This case concerns the DUF3263 domain-containing protein from Gordonia and a nanobody built to bind it; residues in both are numbered sequentially along the chains shown.

Target sequence: MTVHQLRPNNERRNLPADNQTTPLDFLAQWYRHGGGSDQEIFETFGITSREYFSHILETLDDEHSDFSVATVAAIRSVARRRLWLAS

Starting nanobody: EVQLVESGGGLVQPGGSLRLSCAASGSISSYNSLAWYRQAPGKGRELVAGIDSRGGTYYADSVKGRFTISRDNAKNTLYLQMNSLRPEDTAVYYCAFRVARSLYGPSIDYWGQGTLVTVSS

Predicted complex (target, then binder):
């Protein structure tokens, strides 16, 4: 039996071989929509939303400040809410 | 290159149970996520359940409470226990294993060839 390398062809699309989407870039795109669905997060990063949002908060605590203060605050708020809901 | 072989599909009556297995040719602990997808005739492939490297699980709403994903790292096997099966669960089920070096880099997905589950009276 031979594994055939396929990607899902639903809207969570195949990622390029040199994918540059970081966890923070994903949330910067999705925070106004509540942070993306659990399905989208699992398909994109291969982890549960609980692990993903924990990672986001750790990253923000390390002072990655490519975004405005207001955007960082909004992202942090979404991440905290999502962790509370997943607990 | 890893090889994935699904088994355990078949014909089952509504309300019945099946357990799917996905045997891998190498260690499954080296993958950052393992998942089951399904594809019904005329529909796109959908994520059914996933398990990450820390044991966190994801389930689609349509299967929550009825399906359980698990893995046995010693046997390099991913499982899907399917209980209370319904006709709408009829599909080809695929296992998918993801390799990623980090959350900040590219990933590669490996897929099995699928196993058919038919839920019918």
């Amino acid at each position: 039996m031979t594994v055939h390398q396929l990607r899902p062809n639903n809207e969570r699309r195949n990622l390029p071989a040199d994918n540059q989407t970081t966890p923070l870039d994903f949330l910067a795109q999705w925070y106004r929509h509540g942070g993306g669905s659990d399905q989208e997060i699992f398909e994109t990063f291969g982890i549960t939303s609980r692990e993903y949002f924990s990672h986001i908060l750790e990253t923000l605590d390390d002072e990655h400040s490519d975004f405005s203060v207001a955007t960082v605050a909004a992202i942090r708020s979404v991440a905290r809410r999502r962790l509370w809901l997943a607990s | 290159e890893v090889q994935l072989v699904e088994s355990g599909g078949g014909l089952v009556q509504p309300g019945g149970s099946l357990r799917l297995s996905c045997a891998a040719s190498g260690s499954i602990s080296s993958y950052n996520s393992l998942a089951w997808y399904r594809q019904a005739p005329g529909k796109g492939r959908e994520l059914v359940a996933g398990i990450d490297s820390r044991g966190g699980t994801y389930y689609a709403d349509s299967v929550k409470g009825r399906f359980t994903i698990s893995r046995d790292n010693a046997k390099n096997t991913l499982y899907l226990q399917m209980n209370s099966l319904r006709p709408e669960d009829t599909a080809v089920y695929y296992c998918a294993f993801r390799v990623a070096r980090s959350l900040y880099g590219p990933s590669i997905d490996y897929w099995g060839q699928g196993t058919l589950v038919t839920v019918s009276s």

Every structure and every outcome described here is computed, not measured at the bench.

The first variant carries four substitutions: valine in place of Leu34, glutamate in place of Asp52, arginine in place of Ala100 and leucine in place of Asp109. Its predicted affinity is higher than the starting design's, so it becomes the current lead. In CDR2, Asp52 packs on the target's Ile47 and hydrogen-bonds to Thr48. The longer Glu52 keeps these neighbors and also reaches the target's Glu51, a like charge that is unlikely to help. In CDR3, Arg100 packs on the target's Phe45 and hydrogen-bonds to the backbone of Thr44, a bond that the binder's Arg98 gives up. Val34 and Leu109 make only marginal contact. The gain belongs to the set, not to any one member.

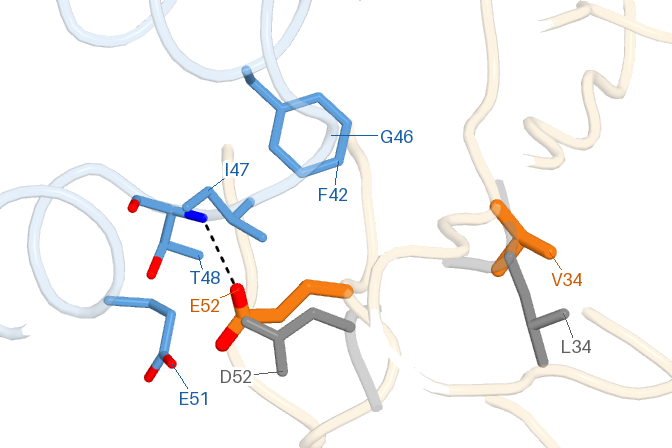
Glutamate in place of Asp52 and valine in place of Leu34, with the old side chains gray, the new ones orange and the target's Phe42, Gly46, Ile47, Thr48 and Glu51 blue. The close-ups each come from a single predicted structure, whose polar contacts are dashed; the text goes by what most predictions agree on, which may be fewer bonds.

Next come two CDR3 substitutions, histidine in place of Gly105 and threonine in place of Ile108. The pair outperforms the current lead in silico and is carried forward. This is not a simple story of added contact: Ile108 packs on the target's Thr2 and Asn14, whereas Thr108 touches nothing steadily, and neither Gly105 nor His105 has a firm partner. The one recorded gain lies elsewhere, where the binder's Arg98 now packs on the target's Phe45. The contacts leave most of the improvement unexplained.

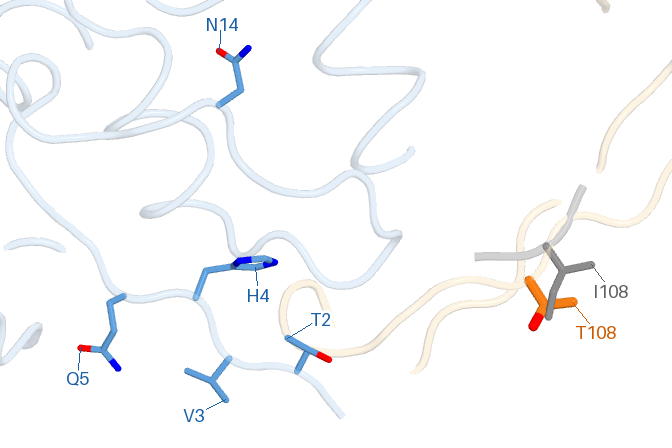
Threonine in place of the binder's Ile108, near the target's Thr2, Val3, His4, Gln5 and Asn14.

The third variant places serine at Glu52, alanine at Arg100 and leucine at Tyr110. Predicted binding is stronger again, and this variant takes over as the current lead. Ser52 still packs on the target's Ile47 but now hydrogen-bonds to Glu51, where Glu52 had set one negative charge near another. Removing that clash of charges is a plausible reason for some of the gain. It outweighs, or at least accompanies, real losses: Arg100's contacts with Thr44 and Phe45 vanish, as does the salt bridge between the binder's Arg54 and the target's Glu51. Residue 110 has no steady target contact in either form.

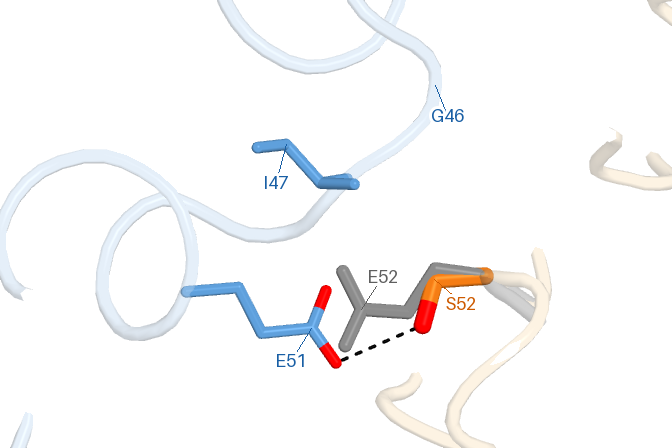
Serine in place of the binder's Glu52, beside the target's Gly46, Ile47 and Glu51.

Phenylalanine in place of Gly50, glycine in place of Arg98, threonine in place of Val99 and lysine in place of Tyr104 make up the next variant. Predicted binding is much weaker, and the current lead stays. In the lead, Tyr104 of CDR3 packs on the target's Thr22, Pro23, His55 and Glu63 and hydrogen-bonds to the last two; Lys104 only grazes Gln20 and Thr21. Gly98 loses all of Arg98's contacts with Thr44, Phe45 and Gly46. Phe50 does gain packing on Phe42, Ile47 and Thr48, but that evidently does not compensate. A flexible, charged lysine probably cannot replace an aromatic ring here, though the losses at 98 and 104 cannot be separated.

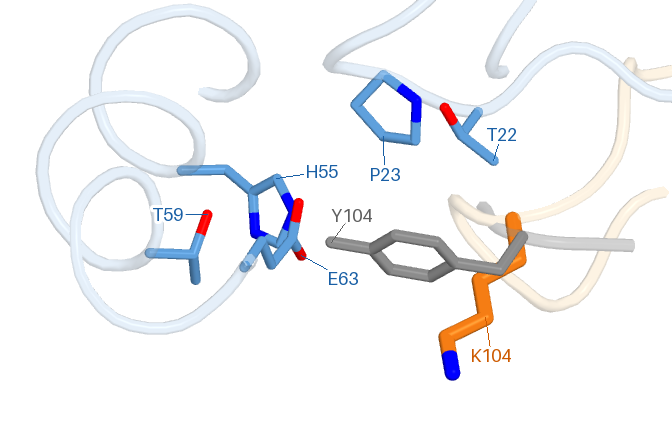
Lysine in place of the binder's Tyr104, near the target's Thr22, Pro23, His55, Thr59 and Glu63.

A subtler change at the same CDR3 position follows: phenylalanine in place of Tyr104, together with arginine in place of Thr57 in CDR2. This variant underperforms the current lead by a wide margin in silico and is set aside. Phe104 keeps its packing on the target's Pro23 and His55 and adds Ile47, but without tyrosine's hydroxyl it loses the hydrogen bonds to His55 and Glu63. That loss is a likely contributor. Residue 57 merely grazes Thr48 before and after, yet the added charge is not tested alone.

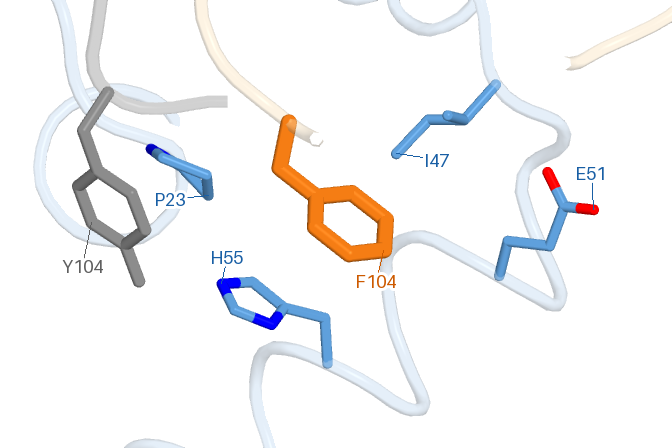
Phenylalanine in place of the binder's Tyr104, near the target's Pro23, Ile47, Glu51 and His55.

Now threonine replaces Ser33, alanine replaces Tyr58, leucine replaces Ser107 and histidine replaces Leu110. Predicted affinity is far lower, and the lead is unchanged. Tyr58, in CDR2, packs on the target's Asp38, Gln39 and Phe42; Ala58 retains only Phe42, probably because it is too small to span the rest. The other edits look harmless or even helpful on paper: Thr33 adds a hydrogen bond to the backbone of Gly46, and Leu107 packs on Phe45. Meanwhile the binder's Arg98 loses its contacts with Thr44, Phe45 and Gly46, so the damage is not confined to position 58.

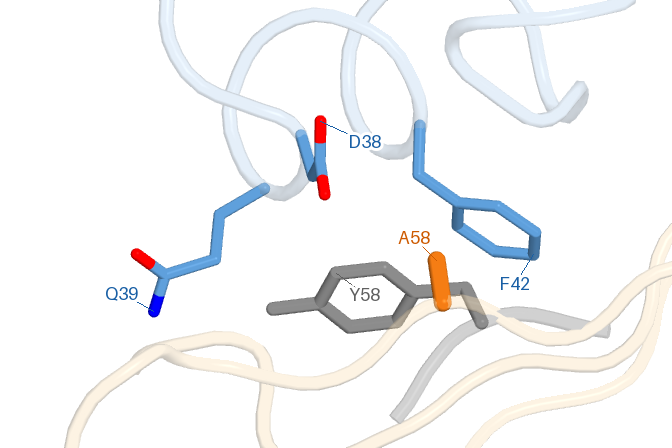
Alanine in place of the binder's Tyr58, beside the target's Asp38, Gln39 and Phe42.

In the following variant, phenylalanine stands in place of Arg54, glycine in place of Pro106 and valine in place of Leu110. Predicted binding is weaker, and the current lead holds. Phe54 packs on the target's Ile47 and Glu51, more than Arg54 manages in the lead. In CDR3, however, Pro106 packs on Gln20, while Gly106 only brushes Thr44 and Phe45. Glycine's lack of a side chain may contribute, as may the contacts lost by neighboring Leu103 and Tyr104 with the target's Phe45 and Thr22.

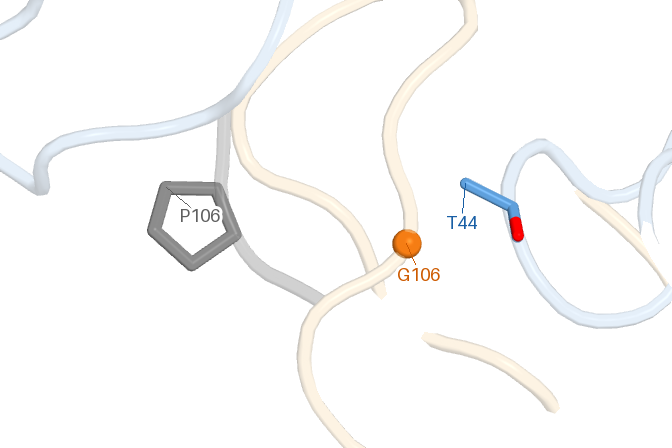
Glycine in place of the binder's Pro106, near the target's Thr44.

Four substitutions are combined next: valine in place of Ala35, histidine in place of Arg54, methionine in place of Tyr58 and isoleucine in place of Leu109. The variant is predicted to bind less well than the current lead, which stays in place. Met58 packs on the same three target residues as Tyr58: Asp38, Gln39 and Phe42. Val35 even packs more fully on Phe42. What methionine lacks is the aromatic ring and hydroxyl, which may matter, but the contact list alone does not explain the result.

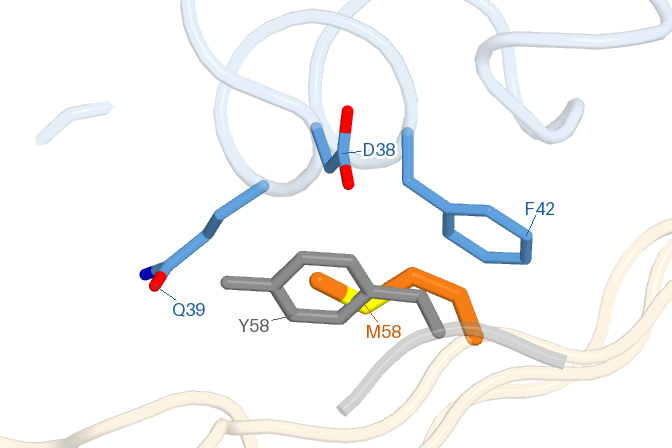
Methionine in place of the binder's Tyr58, beside the target's Asp38, Gln39 and Phe42.

Another variant has glutamine in place of Gly50, threonine in place of Leu103 and phenylalanine in place of Tyr104. Its predicted affinity is much lower, leaving the lead as it was. Leu103 in CDR3 is buried among the target's Pro23, Phe45, Ile47 and His55; Thr103 only grazes Ile47. A shorter, more polar side chain is probably a poor fit for that greasy setting. Phe104 again loses the hydrogen bonds to His55 and Glu63. Gln50 gains contacts with Phe42, Ile47 and Thr48, while the binder's Tyr58 loses Gln39 and Phe42.

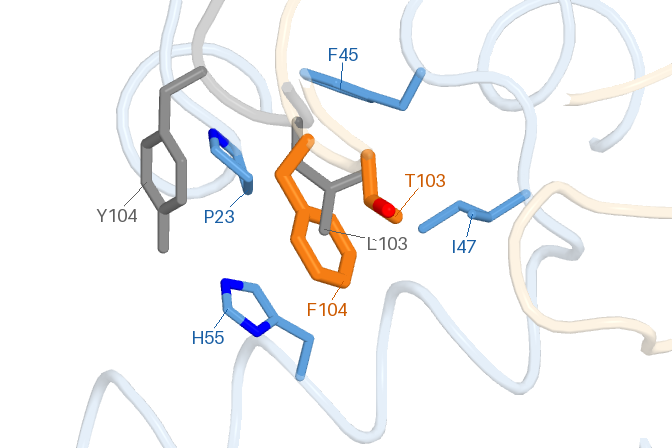
Phenylalanine in place of Tyr104 and threonine in place of Leu103 in the binder, near the target's Pro23, Phe45, Ile47 and His55.

Three trimming substitutions come together here: alanine in place of Ser33, glycine in place of His105 and alanine in place of Ser107. In silico the result underperforms the current lead, which is retained. Ala33, in CDR1, packs on the target's Phe42 and Gly46 just as Ser33 does. Residue 105 only skims Gln20 in either form, and residue 107 touches nothing steadily. The visible loss is indirect: the binder's Tyr104 no longer packs on His55 or engages Glu63. Why the pose shifts this way is not clear from the edited positions.

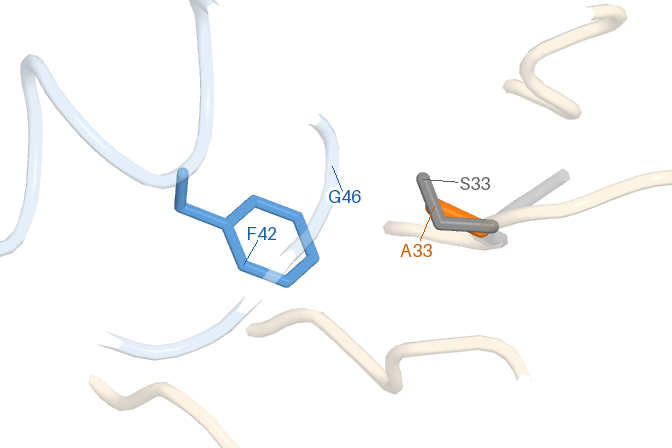
Alanine in place of the binder's Ser33, beside the target's Phe42 and Gly46.

Glutamate in place of Tyr31, methionine in place of Gly50 and leucine in place of Thr57 form the next variant. Predicted binding is much weaker than the lead's, so none of the three is kept. Met50 packs on the target's Phe42, Ile47 and Thr48, where Gly50 barely reaches Phe42. Yet Tyr58 again loses Gln39 and Phe42, and Leu47 loses Glu43, as also happens with phenylalanine or glutamine at position 50. A plausible reading is that bulk at this CDR2 position crowds out better-placed neighbors. Residues 31 and 57 contribute little direct contact in either form.

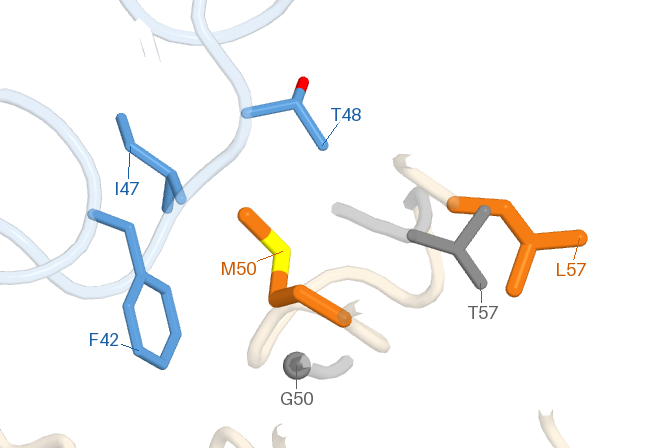
Methionine in place of Gly50 and leucine in place of Thr57 in the binder, near the target's Phe42, Ile47 and Thr48.

Aspartate in place of Ser52, lysine in place of Tyr58, alanine in place of Ser107 and isoleucine in place of Leu109 are tried as a group. Predicted affinity falls far below that of the current lead, which remains. The model gives no trustworthy placement for this variant, so its new contacts cannot be read. In the lead, Ser52 hydrogen-bonds to the target's Glu51; an aspartate there would bring like charges together, a possible but unproven cause.

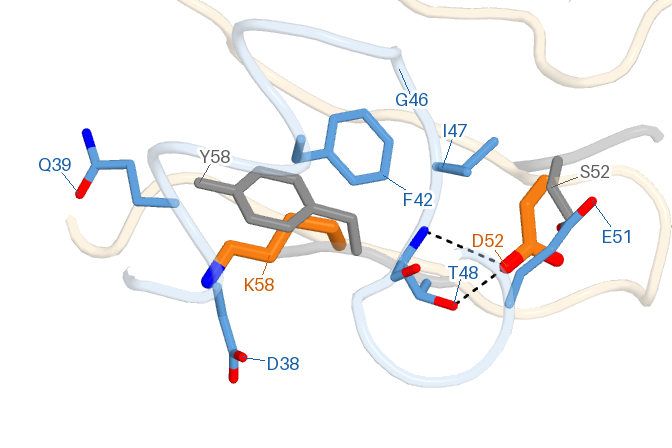
Aspartate in place of Ser52 and lysine in place of Tyr58 in the binder, near the target's Asp38, Gln39, Phe42, Gly46, Ile47, Thr48 and Glu51.

The next set is threonine in place of Ser52, arginine in place of Leu103, phenylalanine in place of Tyr104 and threonine in place of Leu109. It is predicted to bind far less well, and the lead does not change. Thr52 preserves the packing on Ile47 and the hydrogen bond to Glu51. Arg103 wins a salt bridge with Glu51 but abandons Leu103's packing on Pro23, Phe45, Ile47 and His55; one charge pair probably does not repay that lost hydrophobic contact. Phe104 once more lacks the hydrogen bonds to His55 and Glu63, so the blame cannot be divided.

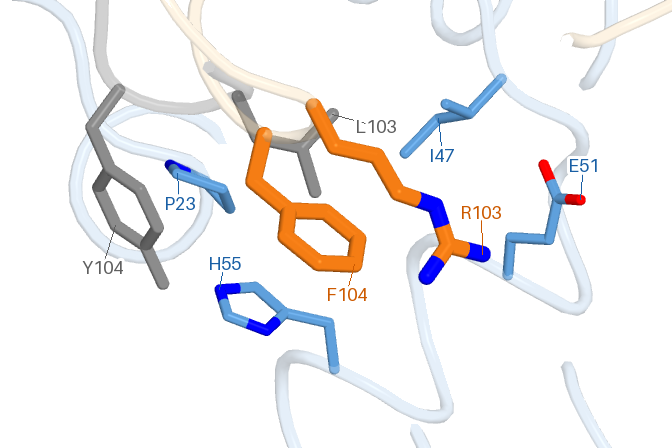
Phenylalanine in place of Tyr104 and arginine in place of Leu103 in the binder, near the target's Pro23, Ile47, Glu51 and His55.

Phenylalanine in place of Tyr104 returns, now with threonine in place of His105, tryptophan in place of Leu109 and valine in place of Leu110. Predicted binding is weaker, and the current lead survives. Trp109 makes substantial new contacts, packing on the target's Phe42 and Gly46 and hydrogen-bonding to the backbone of Glu43. Against that, Phe104 forfeits the bonds to His55 and Glu63, and Arg98 loses its bond to the backbone of Thr44. The lost polar contacts may outweigh the new aromatic packing.

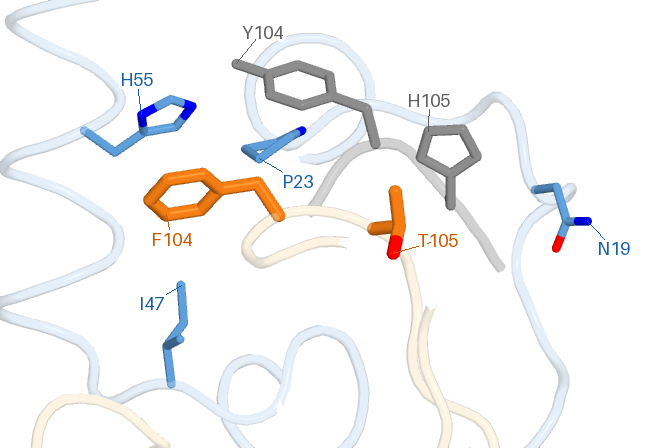
Phenylalanine in place of Tyr104 and threonine in place of His105 in the binder, near the target's Asn19, Pro23, Ile47 and His55.

Only two substitutions make the next variant: leucine in place of Tyr58 and glutamate in place of Ser107. It falls well short of the current lead in predicted affinity and is not adopted. Leu58 packs on the target's Asp38 but loses Gln39 and Phe42, suggesting that a greasy side chain without tyrosine's ring and hydroxyl is a poor substitute. Glu107 has no steady contact, though its added charge remains a second, unseparated change.

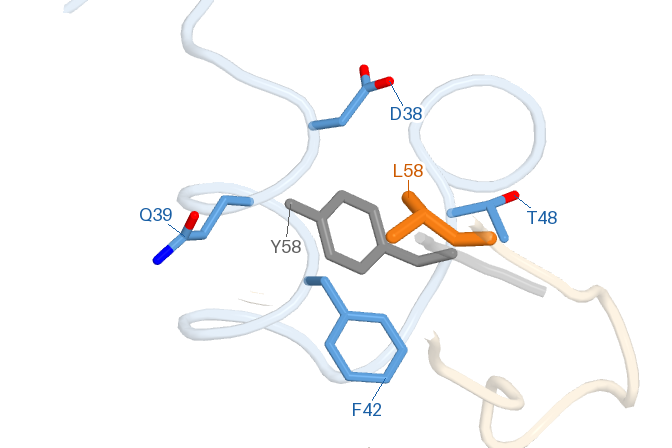
Leucine in place of the binder's Tyr58, near the target's Asp38, Gln39, Phe42 and Thr48.

Finally, phenylalanine takes the place of Ser52 and isoleucine that of Leu110. Predicted binding is much weaker, and the lead stands. No reliable pose emerges, so the new contacts are unknown. Phenylalanine is bulky and cannot form serine's hydrogen bond to the target's Glu51, which may be the problem; residue 110 has no steady contact in the lead.

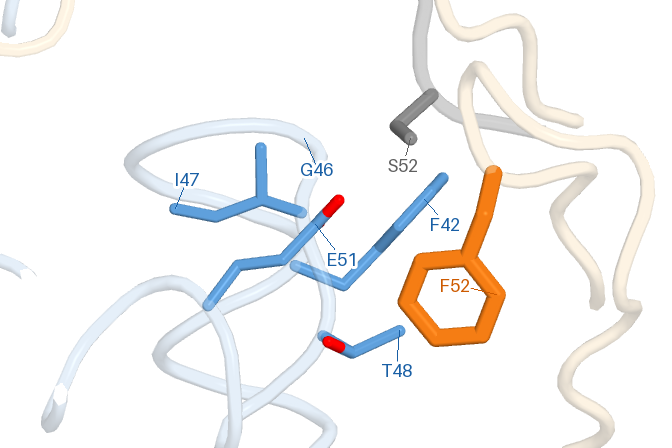
Phenylalanine in place of the binder's Ser52, near the target's Phe42, Gly46, Ile47, Thr48 and Glu51.

The best design is therefore the third variant, with predicted binding far stronger than the starting nanobody's.

Final nanobody: EVQLVESGGGLVQPGGSLRLSCAASGSISSYNSVAWYRQAPGKGRELVAGISSRGGTYYADSVKGRFTISRDNAKNTLYLQMNSLRPEDTAVYYCAFRVARSLYHPSTLLWGQGTLVTVSS

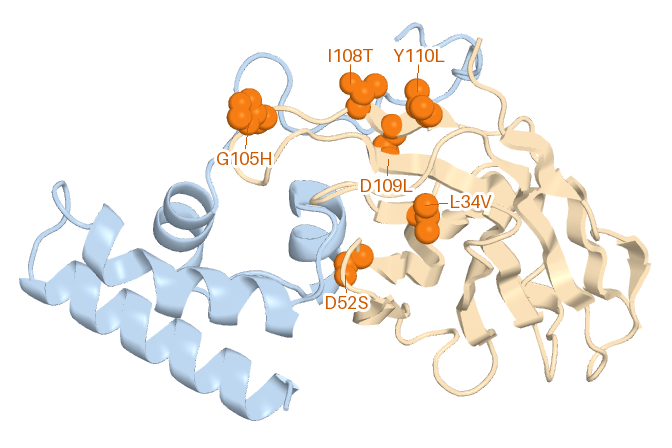
The whole final complex, with the target pale blue, the binder pale orange and the side chains that differ from the start shown as orange spheres.

What the predictions favor for this target is a binder that covers the greasy patch around Phe42, Phe45 and Ile47 while meeting the polar groups at its rim. Position 104 favors tyrosine, which combines packing on Pro23 with hydrogen bonds to His55 and Glu63; every variant with phenylalanine or lysine there fares worse, though always alongside other edits. Position 103 favors leucine, with threonine and arginine both appearing in much weaker variants. Position 58 favors tyrosine against Asp38, Gln39 and Phe42; alanine, leucine, lysine and methionine all occur in weaker variants, even though methionine keeps the same neighbors.

Position 52 favors a small polar residue, serine, that can bond to Glu51. Acidic or bulky replacements look risky, while threonine is never tested apart from damaging company. Position 50 is best left as glycine, since larger side chains gain contacts of their own while Tyr58 and Leu47 lose theirs. Arg98 deserves protection for its bonds to the backbone of Thr44 and Phe45, and Ser33 and Pro106 are sensibly kept, on thinner evidence. The broader lesson is to judge a substitution by what the whole interface keeps, not just by the contacts the new side chain adds.